The binder covers a mostly helical surface of an ERCC4 domain-containing protein from Pseudomonadaceae, where hydrophobic side chains lie among polar and charged ones.

The target sequence is: MDTKEQITIYADTRETNTSILPRLQELGVRIQVGELEIGDYVLSDDQVVERKAAAEFVASIMNGTLFNQTGKLRLKFARTLILIEGDIYSTGHAIARDSIDGALAFLITLDGFSVLQMKSQQASADLIYRLAKSSQSPDAEPSFRRGKVTQGRSEALFCIEGVLGVGPSLAVRILDHFKSVSAFFTASAEDLQQVSGIGPKRAERIHAITSWQQSDLEAGLQHQSLFTDPAV

The starting design, an 88-residue minibinder that meets this surface with helices 1 and 3, is: SAAKRARQRAVSRVINRMADVLLRQFERGGTPEVVREVRRVITRLRRLAQNEDVPPDEVFNFEGRFISAAISGDIAELRRVAAELDRR

Backbone model:
């Protein structure tokens, strides 16, 4: 019997007092509780959720800790979602609406950031579940390459990140496992699965990219599956 | 020190993307004085991020003060952050 992918979410210990964890368990999620260095919920090697009460969000704008935190989140994760619980415009803090709007505009225009207001912890849990399901799917959208490339290890990581389905964190694990870009590019789908975060479907998609040959296209054969139909 | 270089490059990437986003917001409609002070801090923050011996937390602490000051239009704080970065 083939094991279906189990959705696993890492939650910070401070989230144990919420109704979010029971709801995630009800949805069939395996929850690993621990002290996270940063973030409230880690959904994948590339995606994190930070949950904030509206008053906390506004206070963190005023004292700058929000932007310190978002810098650290961006260092570790390609995708960050900030879930705000409550009305950020009615917190009682002495802050101009334009300052709140400016902070939101800045965060939303950053690559890989999203900010959403939520009505309840159940709504937050349901969204977290769907994001984790999407993020851990073999169809997860690949990370887009960003920034200027420099020498050595950074260049190797940049090359690996160029493969569809490979984000920054996964690229590090790939390089650490295979020791070179060449070894990664020649790895079989079975070998690829030895890397944490690469399941059978992702391994097949990666291998289809790295093994593609111009001769396949010129022969007029059934190689449409290299680009349109992931193997099951 | 290959690990230090990799970490420094990651921090610089984060800082450079922040700088690009923030500058576009201010240059489109900001006053010349605010844009000047924002650019001064960004130049210094990029320099700090390039230093392998500076812990990432220190870079992000300065970034946090900077963005908060820029968003609130606090020119005096922008100038204080730039001066503190000059002493680093």
């Amino acid at each position: 019997m083939d094991t279906k992918e189990q959705i696993t979410i890492y939650a910070d210990t401070r989230e144990t007092n919420t109704s979010i964890l029971p709801r995630l368990q009800e949805l069939g999620v395996r929850i690993q509780v621990g002290e996270l260095e940063i973030g409230d919920y880690v959904l994948s090697d590339d995606q994190v959720v930070e949950r904030k009460a509206a008053a906390e969000f506004v206070a963190s704008i005023m004292n700058g800790t929000l932007f310190n935190q978002t810098g650290k989140l961006r260092l570790k994760f390609a995708r960050t979602l900030i879930l705000i619980e409550g009305d950020i415009y009615s917190t009682g803090h002495a802050i101009a609406r334009d300052s709140i709007d400016g902070a939101l505009a800045f965060l939303i225009t950053l690559d890989g950031f999203s900010v959403l207001q939520m009505k309840s912890q159940q709504a937050s849990a349901d969204l977290i579940y769907r994001l984790a399901k999407s993020s851990q799917s073999p169809d997860a959208e690949p990370s887009f390459r960003r920034g200027k490339v420099t020498q050595g290890r950074s260049e190797a990581l940049f090359c690996i990140e160029g493969v569809l389905g490979v984000g920054p964190s996964l690229a590090v694990r790939i390089l650490d496992h295979f020791k070179s870009v060449s070894a990664f590019f020649t790895a079989s789908a079975e070998d690829l699965q030895q890397v944490s975060g690469i399941g059978p479907k992702r391994a097949e998609r990666i291998h289809a990219i790295t093994s593609w040959q111009q001769s396949d296209l010129e022969a007029g054969l059934q190689h449409q599956s290299l680009f349109t139909d992931p193997a099951v | 020190s290959a690990a230090k270089r990799a970490r420094q490059r990651a921090v610089s990437r984060v800082i450079n993307r922040m700088a690009d986003v923030l500058l576009r917001q201010f240059e489109r409609g900001g006053t010349p004085e605010v844009v000047r002070e924002v650019r001064r801090v960004i130049t210094r923050l990029r320099r700090l991020a390039q230093n392998e011996d500076v812990p990432p937390d220190e870079v992000f602490n300065f970034e946090g003060r900077f963005i908060s000051a820029a968003i609130s239009g606090d020119i005096a704080e922008l100038r204080r952050v730039a001066a503190e970065l000059d002493r680093r």

Every structure and outcome here is a computed prediction, and real binding may differ.

## I71L

Does the branch point matter when the binder's helix 3 receives I71L? The prediction stays about level with the starting design. Isoleucine rests against the target's F67, S99, G102 and A103, and leucine keeps all but S99, apparently enough to do the same job. The start remains the running best.

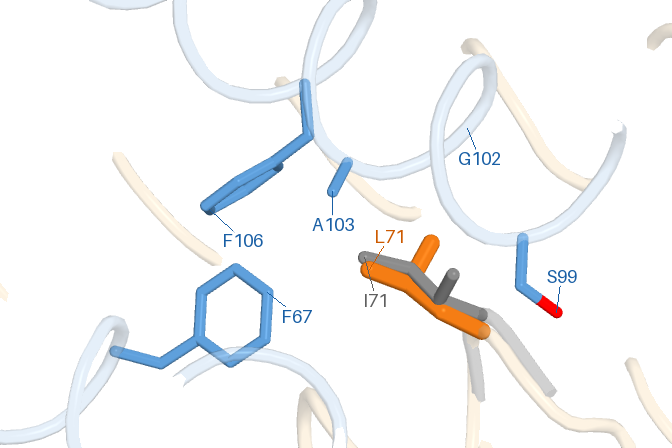
I71L beside the target's F67, S99, G102 and A103, with the old side chain gray, the new one orange and target residues blue. These views use one predicted model apiece and draw its polar contacts as dashes; the description keeps to bonds found in a majority of the models.

## F60N

What happens when F60N swaps a ring on helix 3 for a small amide? Very little changes in the ranking, and F60 stays. Asparagine keeps the backbone hydrogen bond to the target's N68 and the packing against K72, but gives up packing against N68, G71 and L75. The ring seems less important than its contacts suggest.

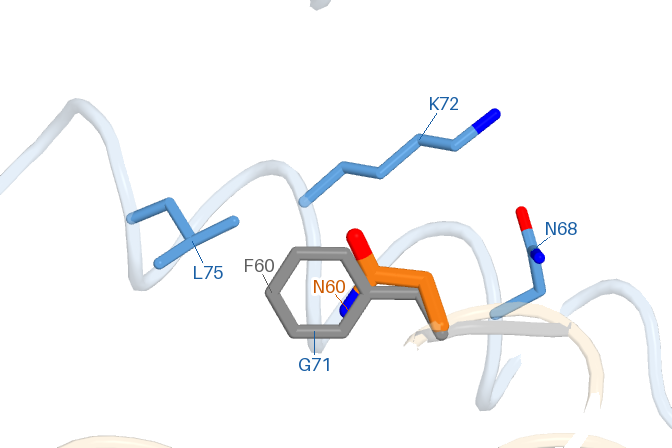
F60N with the target's N68, G71, K72 and L75, the old binder overlaid on the new pose.

## M18L

Can leucine stand in for methionine on helix 1, as M18L? This variant comes out far behind in the prediction. M18 lies against the target's F106, whereas with leucine the binder cannot be placed reliably. Perhaps the site needs a flexible, unbranched chain.

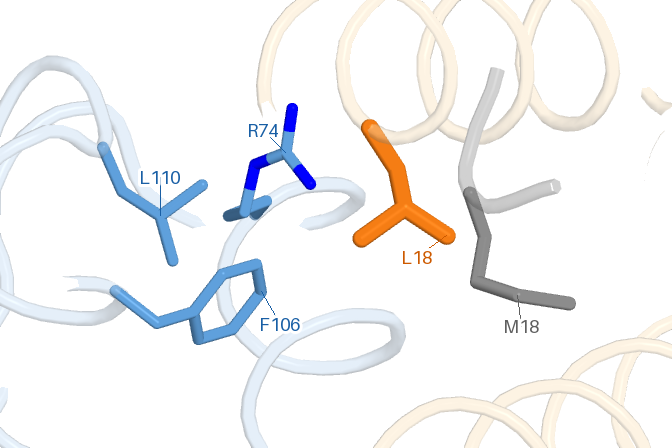
M18L near the target's R74, F106 and L110.

## V21T

How does helix 1 take a hydroxyl through V21T? The modelled interface is about as good as before, and valine stays. Threonine, similar in shape, still meets the target's F106 and L110, although it loses T109.

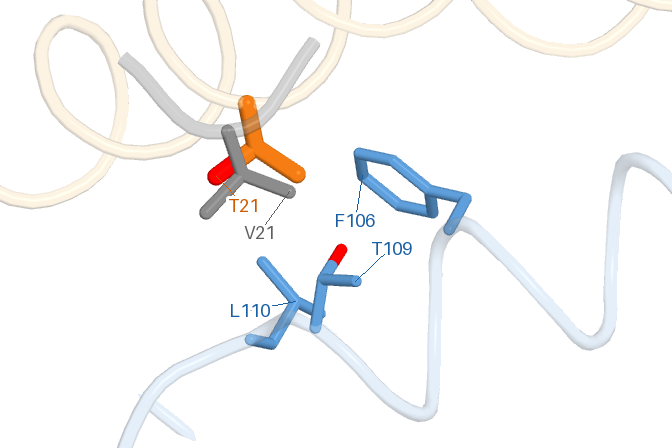
V21T facing the target's F106, T109 and L110.

## G64Q

What if G64Q gives this helix 3 glycine a side chain? The modelled interface deteriorates sharply. The binder's G64 only grazes the target's G64, F67 and N68, and glutamine leaves no dependable bound arrangement. There may be too little room between the chains.

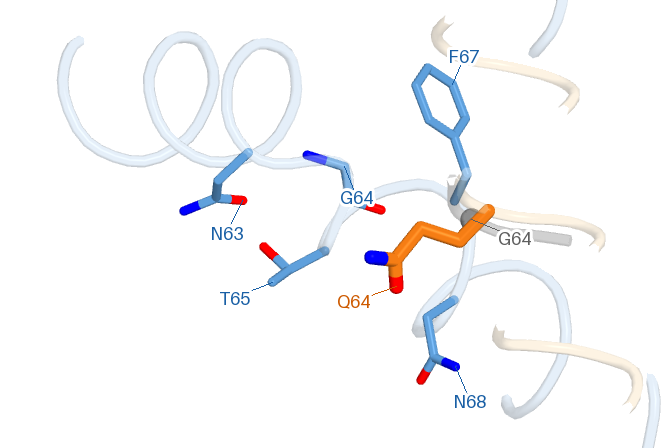
The binder's G64Q opposite the target's N63, G64, F67 and N68.

## R17E

What does reversing a charge on helix 1 with R17E do? It puts the variant far ahead in the prediction, making it the running best. Arginine forms a salt bridge with the target's D111, while glutamate pairs with the target's R74. The binder's V14 also gains contact with the target's G71. R74 appears to be the more favorable partner, perhaps seating the helix better.

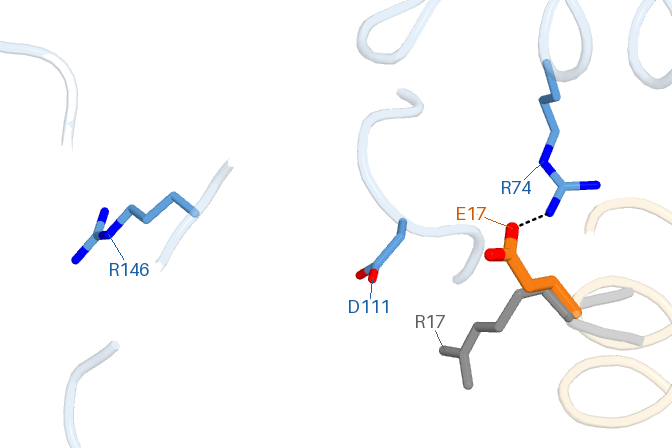
R17E among the target's R74, D111 and R146.

## G64D

With E17 in place, how does a short acidic side chain fare on helix 3, as G64D? It falls far behind the running best. Glycine's light contact with the target's G64, F67 and N68 gives way to an uncertain placement of the binder. Since neutral glutamine also fares badly, crowding is a likelier cause than charge alone.

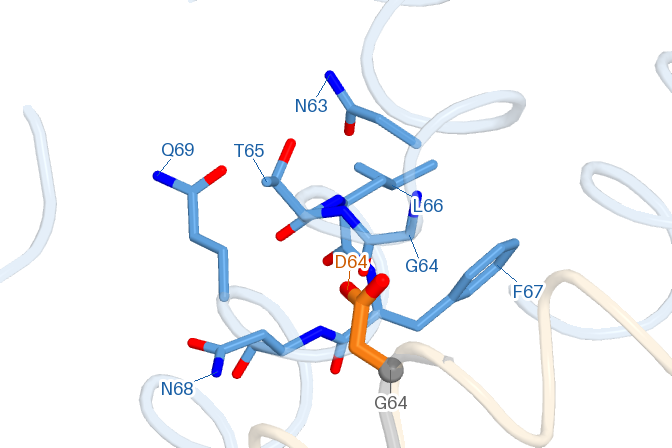
The binder's G64D, overlaid on the earlier design's pose, near the target's G64, F67 and N68.

## E17F

Could an aromatic ring serve on helix 1, through E17F? The modelled interface deteriorates greatly, so E17 stays. Phenylalanine touches the target's R74, L110 and D111 but cannot form the salt bridge, and the binder's V21 loses contact with L110. Packing seems a poor substitute for the charge pair.

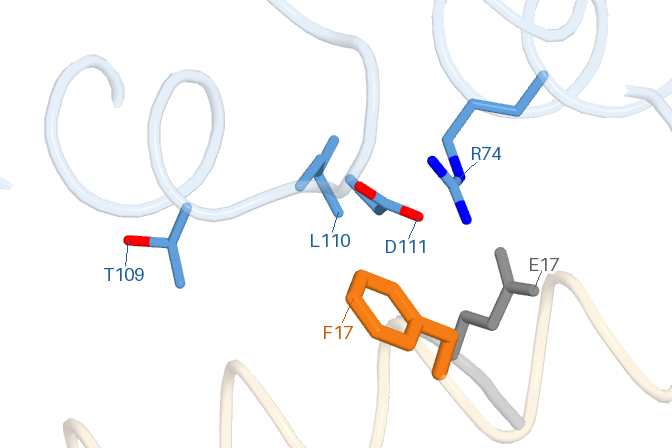
E17F alongside the target's R74, L110 and D111.

## S68V

What comes of making helix 3 more hydrophobic with S68V? The variant comes out behind in the prediction. Both side chains contact the target's F67, but only serine hydrogen-bonds to the backbone of its I61 and M62, which probably explains the setback. Elsewhere, the binder's D57 gains packing against the target's K72, while binder V14 loses its backbone hydrogen bond to target R74 and binder Q25 its packing against target F106.

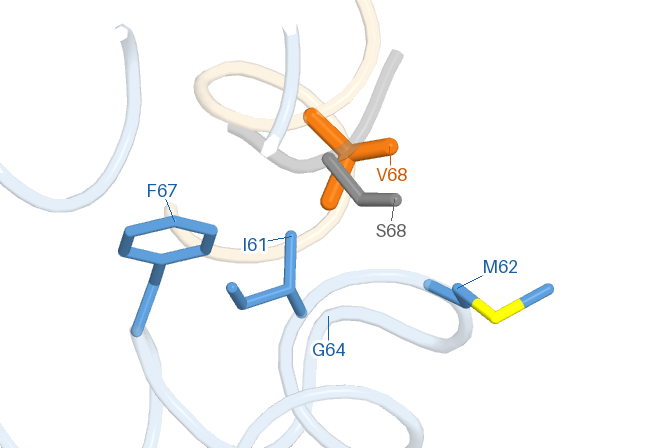
S68V next to the target's I61, M62 and F67.

## F26M

Does trading a rigid ring for a flexible chain, F26M on helix 1, make a difference? The modelled interface improves, and R17E/F26M becomes the running best. Neither residue touches the target consistently, so direct contacts do not explain the gain. The effect may pass through the neighboring Q25, which now hydrogen-bonds to the target's backbone at G102 and F106 instead of A105.

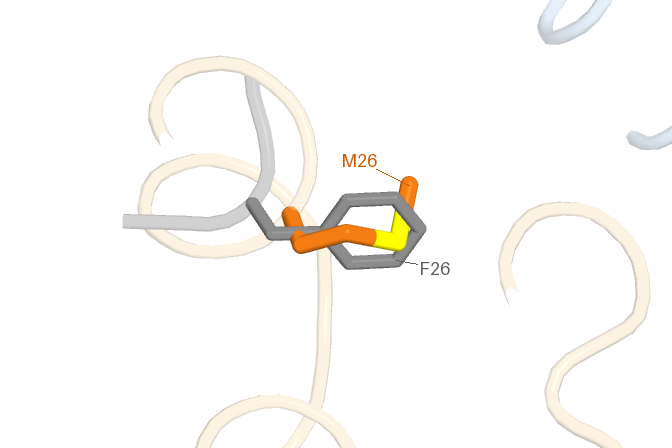
F26M, with no target residue near enough to draw.

## V21F

How does a larger hydrophobic residue fare on helix 1, with V21F? The prediction places it far behind. Phenylalanine keeps the target's F106 and T109 but loses L110. The binder's E17 also loses L110 and its hydrogen bond to the backbone of the target's D111, though it escapes that residue's like charge. Given that threonine is tolerated, bulk is the likely problem.

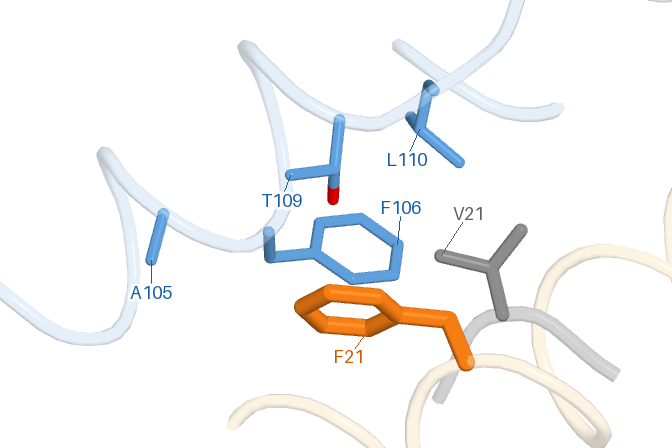
V21F with the target's A105, F106, T109 and L110.

## S72L

And a larger hydrophobic residue on helix 3, with S72L? This variant comes out ahead, and the edit joins the running best. Serine only brushes the target's S99, whereas leucine reaches I95 in a target loop, plausibly extending the hydrophobic contact. The binder's M18 also gains the target's T70 and G71. Binder E17 no longer sits close to the like charge of target D111, while binder V14 loses its backbone hydrogen bond to target R74.

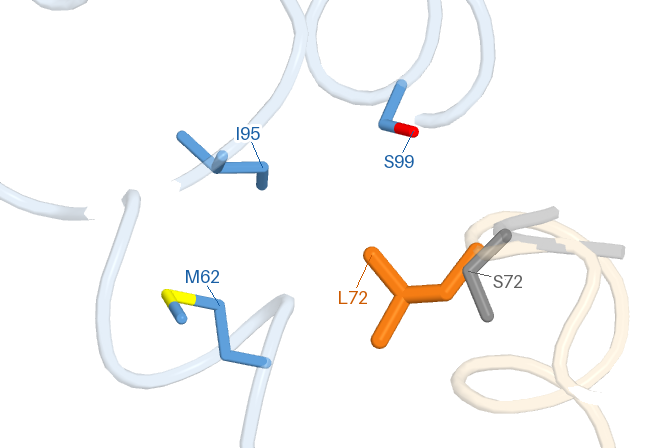
S72L near the target's M62, I95 and S99.

## R13W

What does tryptophan bring to helix 1 in R13W? The prediction hardly moves, and R13 stays. Arginine skims the target's R74 and K148, while tryptophan settles against R74 without evident benefit.

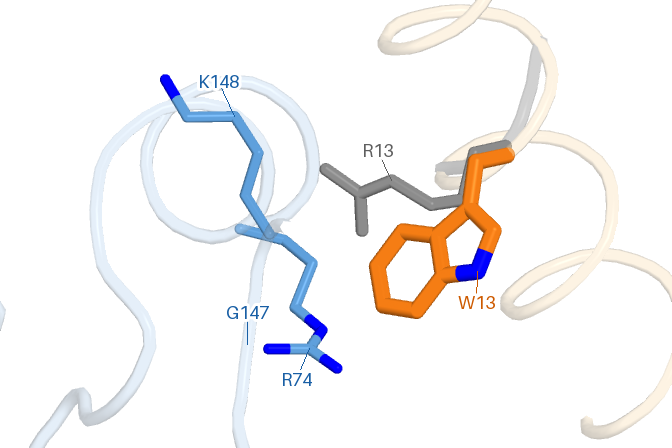
R13W beside the target's R74, G147 and K148.

## E63L

Does removing a charge from helix 3 with E63L matter? The variant is roughly level with the running best and is not carried forward. E63 forms a salt bridge with the target's R74 in the starting design, but by now only grazes its F67, N68 and G71. Leucine is similarly peripheral. The binder's M18 gains the target's L110, while binder F60 loses its backbone hydrogen bond to target N68, changes that may offset each other.

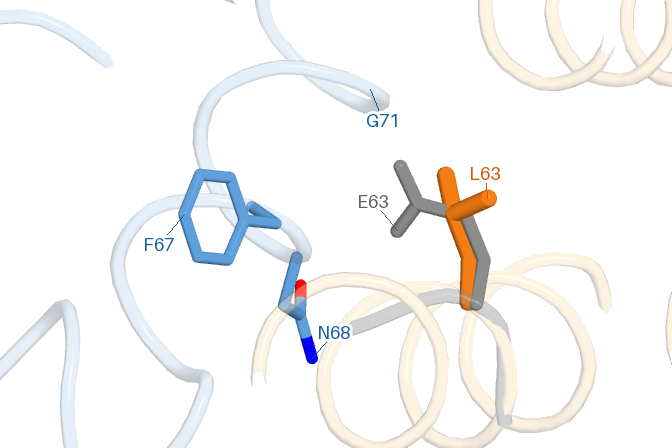
E63L opposite the target's F67, N68 and G71.

## L22I

Is helix 1 sensitive to the shifted branch of L22I? The modelled interface holds steady, and L22 stays. Either isomer lies against the target's F106, suggesting some freedom of shape here.

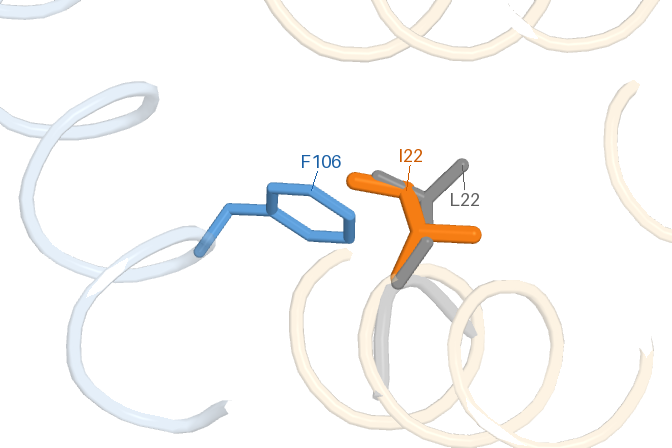
L22I with the target's F106.

## G64L

Would a nonpolar side chain suit helix 3, as G64L? The modelled interface deteriorates severely. Leucine presses against the target's G64 and N68, which glycine only grazes, and the binder's N61 loses its hydrogen bond to that N68. Amide, acid and hydrocarbon all fall far behind here, pointing to a lack of space.

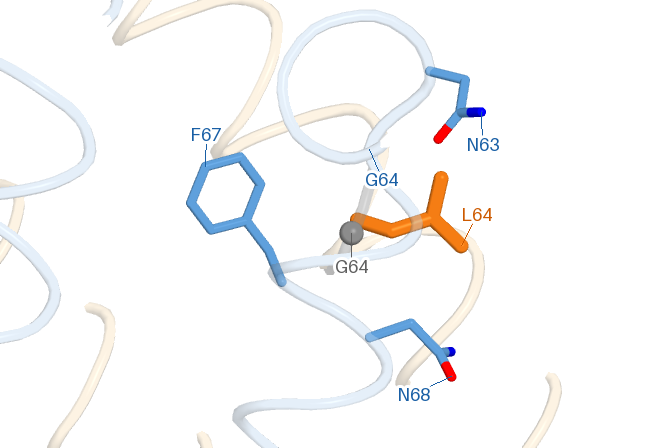
The binder's G64L facing the target's N63, G64, F67 and N68.

## What the target asks of a binder

The best design overall is R17E/F26M/S72L, far ahead of the start and with a confidently predicted interface: SAAKRARQRAVSRVINEMADVLLRQMERGGTPEVVREVRRVITRLRRLAQNEDVPPDEVFNFEGRFISAAILGDIAELRRVAAELDRR

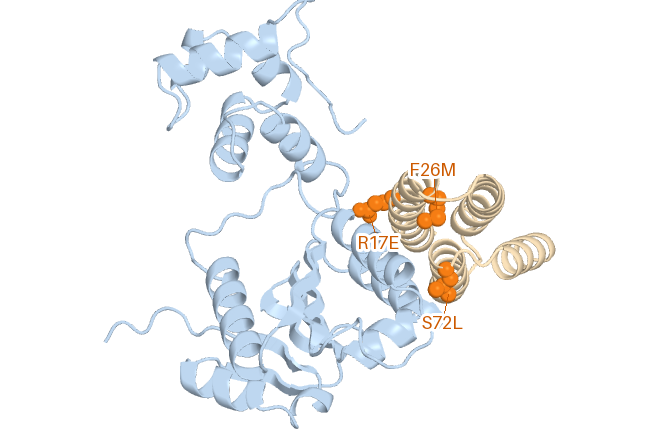
The final complex, with the target pale blue, the binder pale orange and side chains that differ from the start as orange spheres.

The predictions favor hydrophobic cover for the target's F106 and F67, supplied by the binder's M18, V21, L22, I67 and I71. Within that group, they prefer methionine to leucine at 18 and a compact residue at 21, while 22 and 71 accept either leucine or isoleucine. A leucine at binder position 72 extends the cover to the target's I95.

Around this core, they favor glutamate at binder position 17 to pair with the target's R74, and serine at 68 to reach the target's backbone. Methionine is preferred to phenylalanine at 26, apparently indirectly. The binder's V11, V14, Q25, D57 and N61 also make modelled contacts, though no variant tests them, and positions 13, 60 and 63 tolerate the replacements tried.

The binder choices to avoid, on these predictions, are arginine or phenylalanine at 17, leucine at 18, a bulky ring at 21, valine at 68, and any of the tested side chains at 64, where glycine appears to let the two proteins lie close together.